# Side-chain changes in a nanobody designed against a Phaeobacter toxin

A tryptophan stands out at the binding site of the target, a toxin from Phaeobacter, on a largely helical surface of leucines and acidic residues bordered by a strand. All structures and binding effects described here are computed, and none is measured in the laboratory.

Target sequence: MGQPDPLSLYLTPKAQSDLEEVWLYSVRTWGREQADLYLDTLEQVFETLCYLPELAREYTEISPAVRMHQTGQHVVIYQAQADHLAVIRILGVRQNWRGVIRALDA

Starting nanobody: EVQLQASGGGFVQPGGSLRLSCAASGYTFRLYSMGWFRQAPGKEREFVSAINRTRGSETYYADSVKGRFTISRDNSKNTVYLQMNSLRAEDTATYYCAPVFIRSGVPLGVGFDYWGQGTQVTVSS

Predicted structure:
């Protein structure tokens, strides 16, 4: 039995900016090599979510609903669409991500 | 603004060679793996090759081009290259570069919804 086909991955413009901010913070804090390794772990999470898009439960207090998957120091906020996985934001676990998520509804 | 400028295409006879370049700007190039795609008229865009961002030499190829094409990148110049050897008529297409997410040899998708103009490769007698 082969693996099911993964969803295609798409990062919103804001998620792209989040990824760059994660990189810059990581370089400043731990240096370039560790920052590259951490990004590898985030990409591994994206791959996992593309194969298992319903891994996290939906947070339905906003519309449209999002799913949230915590990995290391960040929460990946995403939506599973029919043929793609949309990464909406990548936020620090200690940020006010509930406030940020409610802003998406606006 | 993101810009992806592919160049180096042209007209070549079967068995010939071309080297494509893609200059990228408007984003942090080193954060992304890079890929080449191609589209012939009336056909869907297809994956050609990709090169990983963090493991420099980790490369991936579609079966139809393995052994004939070689991808490389130069992060200091924000540029990805495709060396195409032993070209065949079926390689005729517009070639595009794009940032990609690719893990374990599986292209998960493109990072941006932007392809640029591409560069035309025509292989004919």

Numbering is sequential along each chain, without an antibody scheme. Each trial alters the reference, meaning the best binder design so far, and is compared with it.

## Trial 1. p.Leu31Ile

Binder Leu31, in CDR1, rests against target Glu20, Trp23 and Leu39. Swapping in isoleucine is predicted to make a stronger binder. Ile31 keeps these contacts and adds target Leu19, suggesting that its β-branched shape fits this mostly hydrophobic patch better. The variant becomes the reference.

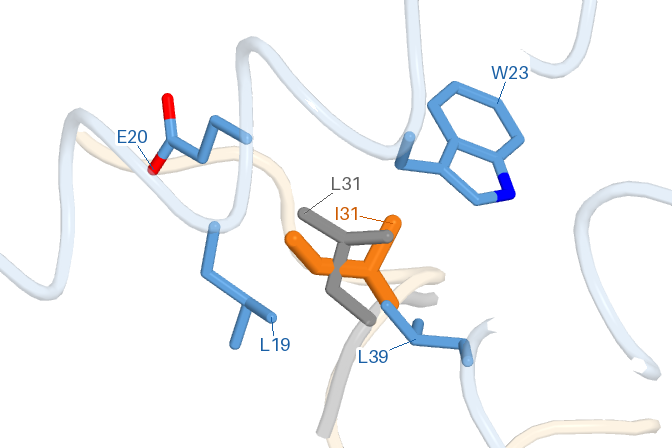
The p.Leu31Ile site, with the old side chain gray, the new one orange, and target Leu19, Glu20, Trp23 and Leu39 blue. Only one of the repeated predictions is pictured each time, with dashes for its possible hydrogen bonds; the discussion ignores those that don't recur across predictions.

## Trial 2. p.Tyr32Val/p.Arg103Tyr

Binder Tyr32 (CDR1) touches target Leu19, while Arg103 (CDR3) lies along target Glu43, Gln44 and Glu47, forming a salt bridge with the last. The variant's predicted grip is far looser than before. It cannot be placed reliably on the target and is discarded. Losing a positive charge beside glutamates may be responsible, but so may shrinking residue 32.

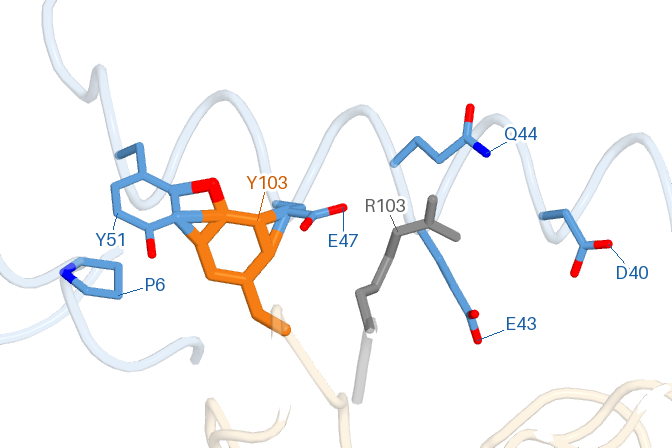
The p.Arg103Tyr site with nearby target residues, including Glu43, Gln44 and Glu47.

## Trial 3. p.Arg53Met/p.Phe101His

The binder is altered at Arg53 (CDR2), which forms salt bridges with target Asp36, Asp40 and Glu43, and at Phe101 (CDR3), which nestles among target Leu9, Leu11, Leu19, Glu43 and Phe46. Its modelled grip is thereby greatly loosened, and the reference stands. No dependable binding geometry emerges. Either change could be costly, since methionine cannot pair with carboxylates and histidine brings polarity to a hydrophobic pocket.

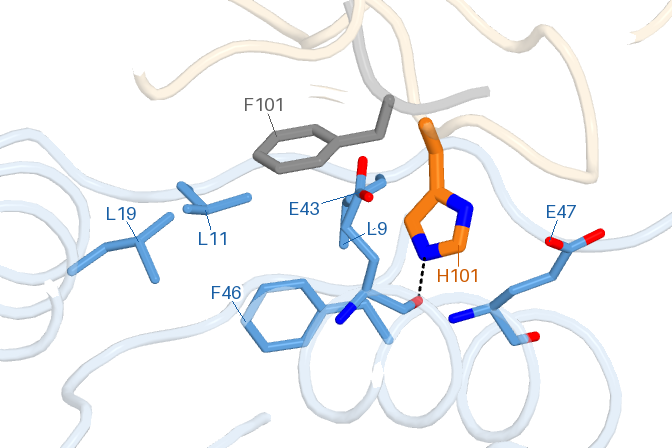
The p.Phe101His site among target residues including Leu9, Leu11, Leu19 and Phe46.

## Trial 4. p.Thr28Ile/p.Phe112Ile

Binder Thr28 (CDR1) touches and hydrogen-bonds to target Glu20, and Phe112 (CDR3) leans on target Gln16. In our computational screen, the pair is predicted to strengthen binding. Ile28 hydrogen-bonds to Glu20 through its backbone and also reaches target Trp23 and Leu24, while Ile112 still meets Gln16. The wider nonpolar contact is a plausible cause, although the changes are not tested separately. Both are carried forward.

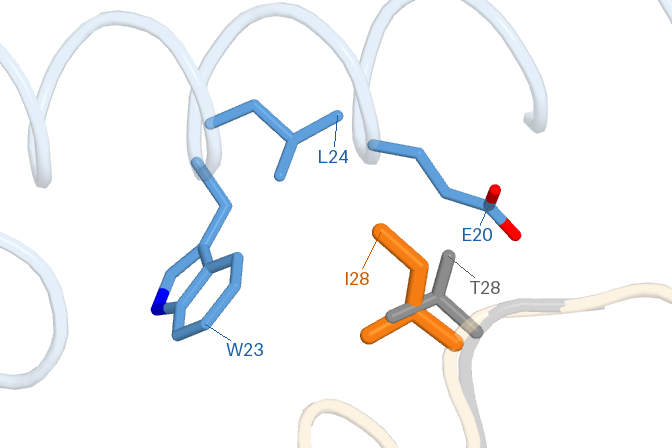
The p.Thr28Ile site beside target Glu20, Trp23 and Leu24.

## Trial 5. p.Ile28His/p.Asp113Tyr

Binder Ile28 covers target Glu20, Trp23 and Leu24, whereas Asp113 (CDR3) only grazes target Gln16. It would seem that these changes leave predicted affinity much lower. His28 lacks the Trp23 contact and the hydrogen bond to Glu20, and Tyr113 meets target Tyr10. The CDR1 losses may outweigh that gain, though the new tyrosine could itself be unfavorable. Neither is kept.

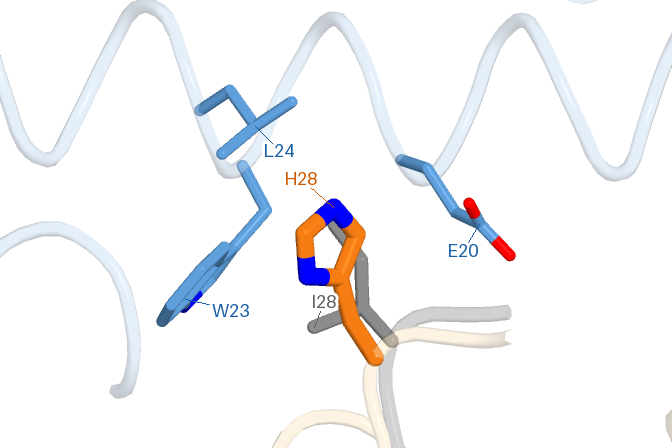
The p.Ile28His site beside target Glu20, Trp23 and Leu24.

## Trial 6. p.Arg30Gln

Binder Arg30 (CDR1) touches target Trp23 and pairs with Asp36, but also lies against the target's like-charged Arg32. All told, the variant is predicted to bind about as well as the reference, which is retained. Gln30 keeps only the Trp23 contact, so relief of repulsion may offset the lost salt bridge.

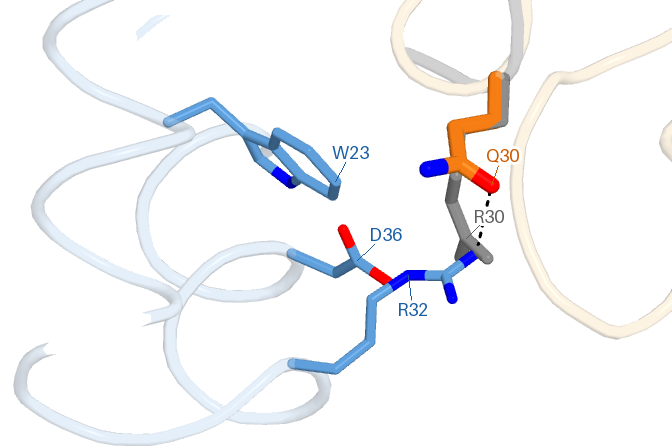
The p.Arg30Gln site with target Trp23, Arg32 and Asp36.

## Trial 7. p.Ile28Arg/p.Ile112Leu

Binder Ile28 sits against target Glu20, Trp23 and Leu24, and Ile112 against target Gln16. Swapping in arginine and leucine is expected to give a weaker binder. Arg28 gains a salt bridge to Glu20 but gives up the backbone hydrogen bond and Leu24, while Leu112 still touches Gln16. An ion pair may be a poor substitute for isoleucine's fit, although the leucine could contribute. The reference stands.

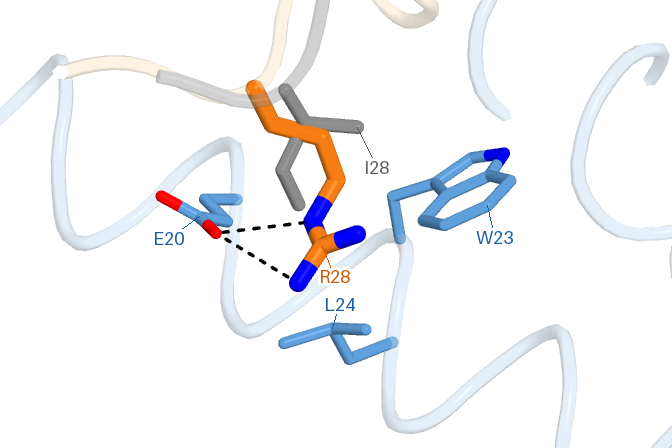
The p.Ile28Arg site with target Glu20, Trp23 and Leu24.

## Trial 8. p.Val100Leu/p.Pro107Ile

Neither Val100 nor Pro107, both in the binder's CDR3, makes lasting contact with the target. The variant's computed grip is tighter than before, and it becomes the reference. The new residues make no lasting contact either, and binder Tyr32 loses target Leu19, so the contacts do not explain the gain. An effect on loop shape is possible.

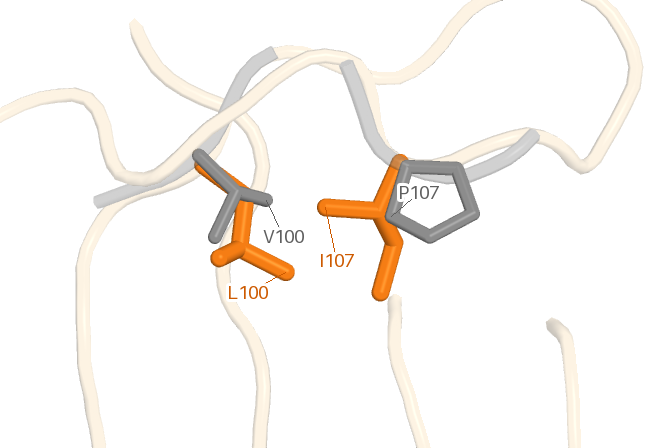
The p.Val100Leu/p.Pro107Ile sites, with no target residue near enough to draw.

## Trial 9. p.Val106Arg

The binder is altered at Val106, a CDR3 residue with no regular partner on the target. Its predicted grip stays much as it was. Arg106 merely brushes target Tyr51, probably too lightly to matter, and is not adopted.

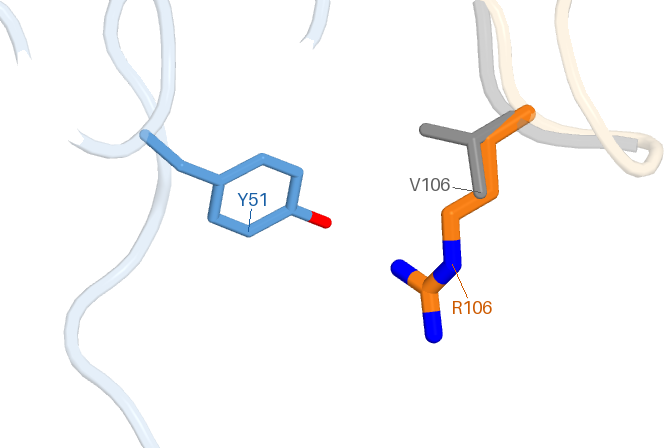
The p.Val106Arg site near target Tyr51.

## Trial 10. p.Leu108Asn

Binder Leu108 (CDR3) shares a backbone-to-backbone hydrogen bond with Leu9 in the target's strand and presses against target Leu9 and Glu47. In our screen, the change is predicted to weaken binding greatly. Asn108 keeps the hydrogen bond but loses the packing; binder Phe101 also loses target Phe46, and binder Arg103 loses target Gln44. Leucine's nonpolar bulk appears to help seat the surrounding loop, and it is retained.

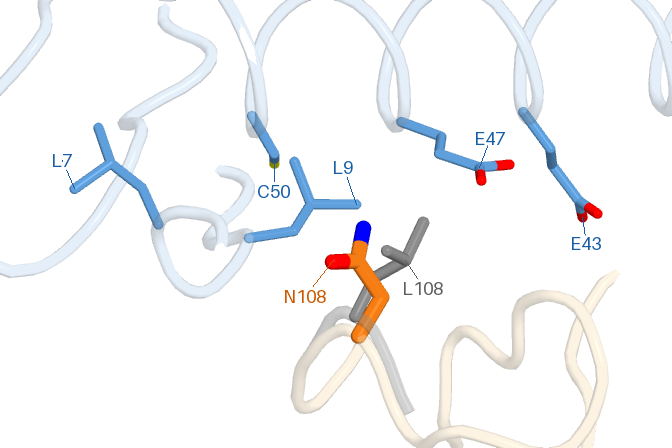
The p.Leu108Asn site with target Leu7, Leu9, Glu43, Glu47 and Cys50.

## Trial 11. p.Arg103Lys/p.Val106Arg

Binder Arg103 runs along target Glu43 and Gln44 and pairs with Glu47, while Val106 has no steady partner. It would seem that the changes leave computed affinity about where it was. Lys103 keeps the packing without the salt bridge, and binder Arg106 and Ser104 hydrogen-bond to target Tyr51 and Glu47, respectively. Binder Arg53 loses its bridge to target Asp36, and Phe101 its contact with target Glu43. Gains and losses may cancel, and the reference stands.

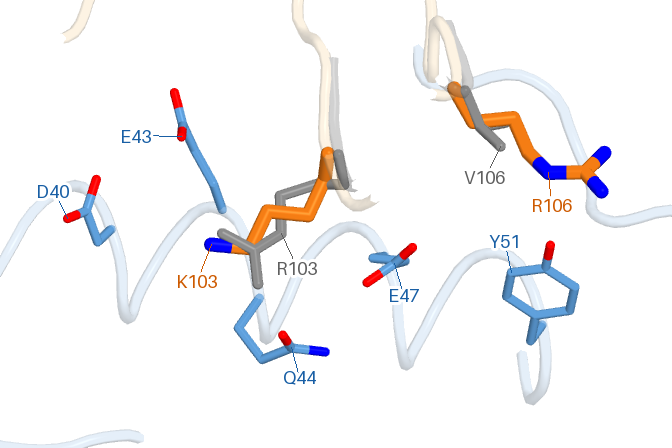
The p.Arg103Lys/p.Val106Arg sites with target Asp40, Glu43, Gln44, Glu47 and Tyr51.

## Trial 12. p.Asn52Ser/p.Val106Arg

Binder Asn52 (CDR2) and Val106 both lack persistent target contacts. All told, the variant is modelled to bind much like the reference and is set aside. Ser52 remains unengaged, and Arg106 now rests on target Pro6. That contact may compensate for binder Arg53 losing its hydrogen bond and salt bridge to target Asp36.

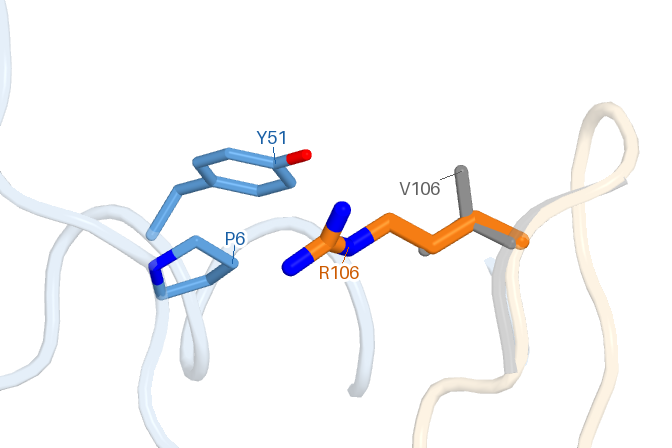
The p.Val106Arg site with target Pro6 and Tyr51.

## Trial 13. p.Arg103Glu/p.Leu108Pro

Binder Arg103 pairs with target Glu47, and Leu108 both touches and hydrogen-bonds to target Leu9. Swapping in glutamate and proline is predicted to leave a far weaker binder. The variant has no trustworthy placement and is dropped. Glutamate probably repels the acidic helix, and proline, lacking an amide hydrogen, could disrupt backbone pairing. Their shares cannot be separated.

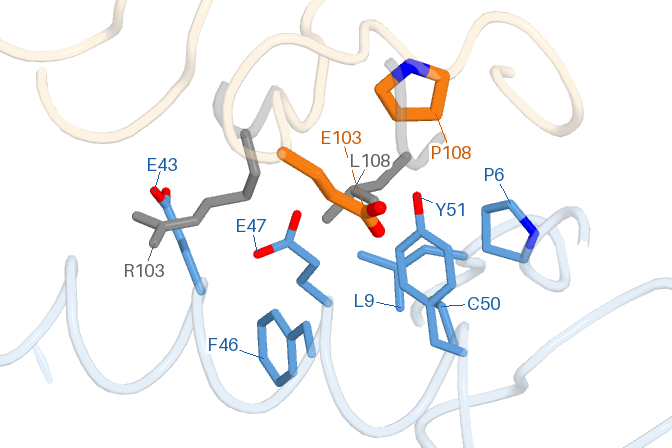
The p.Arg103Glu/p.Leu108Pro variant laid onto the reference pose, near target residues including Leu9, Glu43 and Glu47.

## Trial 14. p.Arg53Tyr

Besides bridging to target Asp36, Asp40 and Glu43, binder Arg53 hydrogen-bonds to the Asp36 backbone and touches target Leu39. The variant's expected grip is much looser than before, so arginine stays. No convincing complex is obtained. This single change suggests that a rigid, neutral ring cannot replace a flexible cation within the acidic cluster.

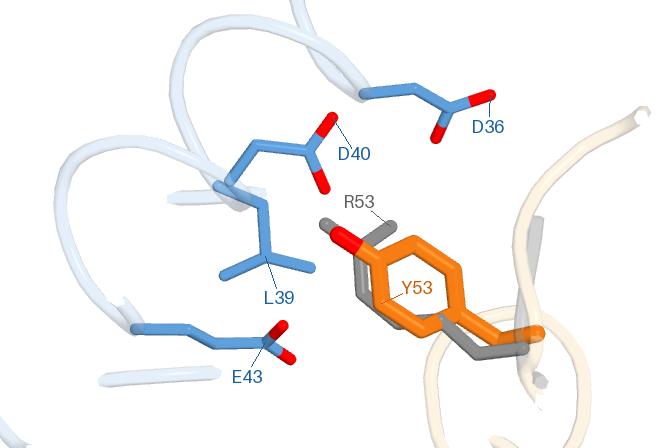
The p.Arg53Tyr variant laid onto the reference pose, with target Asp36, Leu39, Asp40 and Glu43.

## Trial 15. p.Asn52Ser

The binder is altered only at Asn52, which has no stable contact with the target. Its modelled grip remains essentially as it was. Ser52 likewise finds no partner, which probably explains why one small polar residue serves as well as the other. The reference is unchanged.

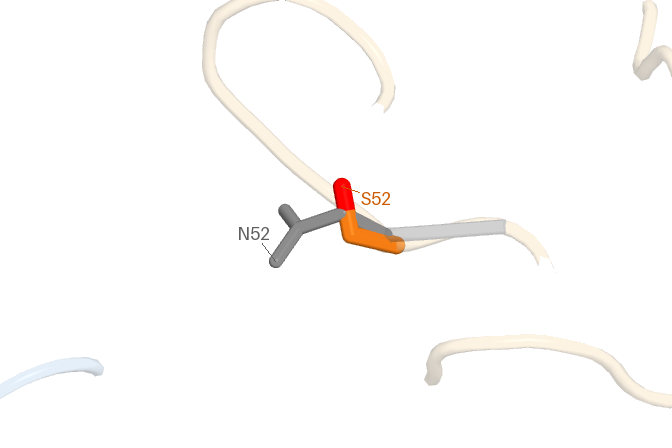
The p.Asn52Ser site, with no target residue near enough to draw.

## Trial 16. p.Ile112Glu

In the current reference, binder Ile112 only skims target Gln16. Our calculations predict that glutamate here weakens binding, and it is not kept. Glu112 has no steady target contact, and binder Ile31 loses target Leu19. The charge may act indirectly, shifting how the loops sit.

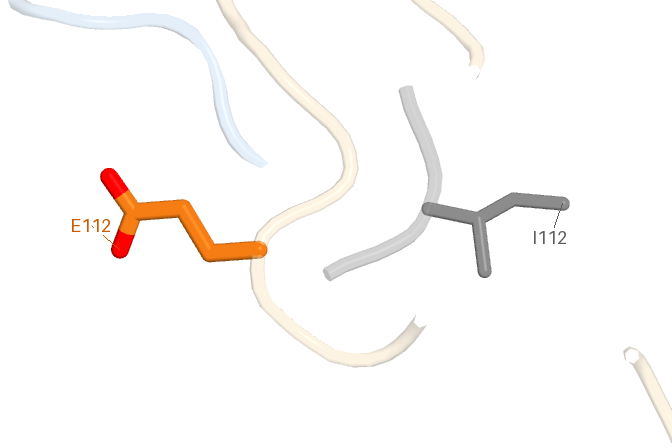
The p.Ile112Glu site, with the reference laid onto the new pose and no target residue near enough to draw.

## Trial 17. p.Phe101Gly/p.Ile112Gly

Binder Phe101 fills the pocket lined by target Leu9, Leu11, Leu19 and Phe46, while Ile112 just reaches target Gln16. It would seem that the two glycines leave predicted affinity far lower. The variant cannot be positioned with confidence and is discarded. An emptied pocket is a likely cause, though the loss of Ile112 and a more flexible CDR3 may contribute.

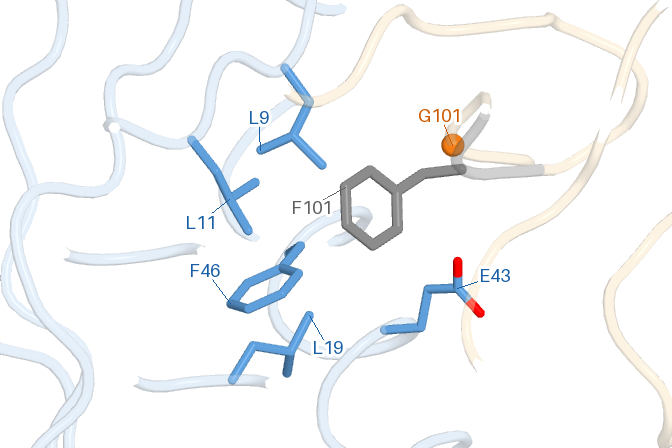
The p.Phe101Gly site with target Leu9, Leu11, Leu19, Glu43 and Phe46.

## The final design and what the target favors

The best design comes from trial 8. It carries p.Thr28Ile/p.Leu31Ile/p.Val100Leu/p.Pro107Ile/p.Phe112Ile, has a confidently modelled interface, and is predicted to bind far better than the starting nanobody.

Final sequence: EVQLQASGGGFVQPGGSLRLSCAASGYIFRIYSMGWFRQAPGKEREFVSAINRTRGSETYYADSVKGRFTISRDNSKNTVYLQMNSLRAEDTATYYCAPLFIRSGVILGVGIDYWGQGTQVTVSS

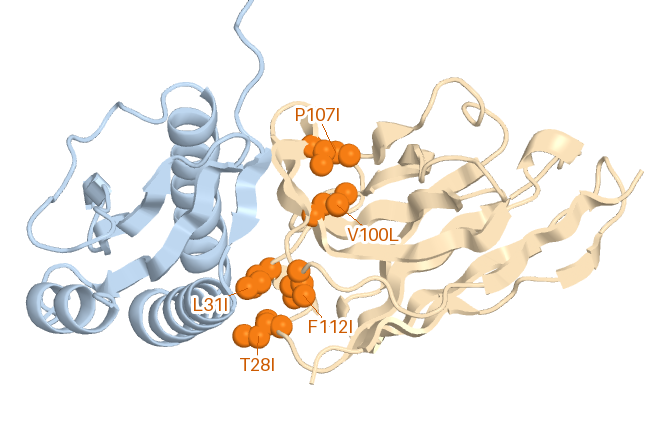
The final complex, with the target pale blue, the binder pale orange, and side chains that differ from the start as orange spheres.

The predictions favor hydrophobic side chains at two patches. Around target Trp23, they favor isoleucine at binder position 31 and, less certainly, at 28. Near target Leu9, they favor Phe101 in the nonpolar pocket and Leu108 against the strand, where a backbone hydrogen bond alone appears insufficient. Along the acidic helix they favor positive charge: binder Arg53 facing target Asp36, Asp40 and Glu43, and arginine or perhaps lysine at 103 near target Glu47.

Binder Leu100 and Ile107 are favored as a pair without steady target contact, while positions 30, 52 and 106 tolerate the changes tried. The predictions argue against tyrosine at 53, asparagine at 108 and glutamate at 112. On the less direct evidence of paired changes, they also discourage histidine or arginine at 28, histidine or glycine at 101, loss of the positive charge at 103, and proline at 108.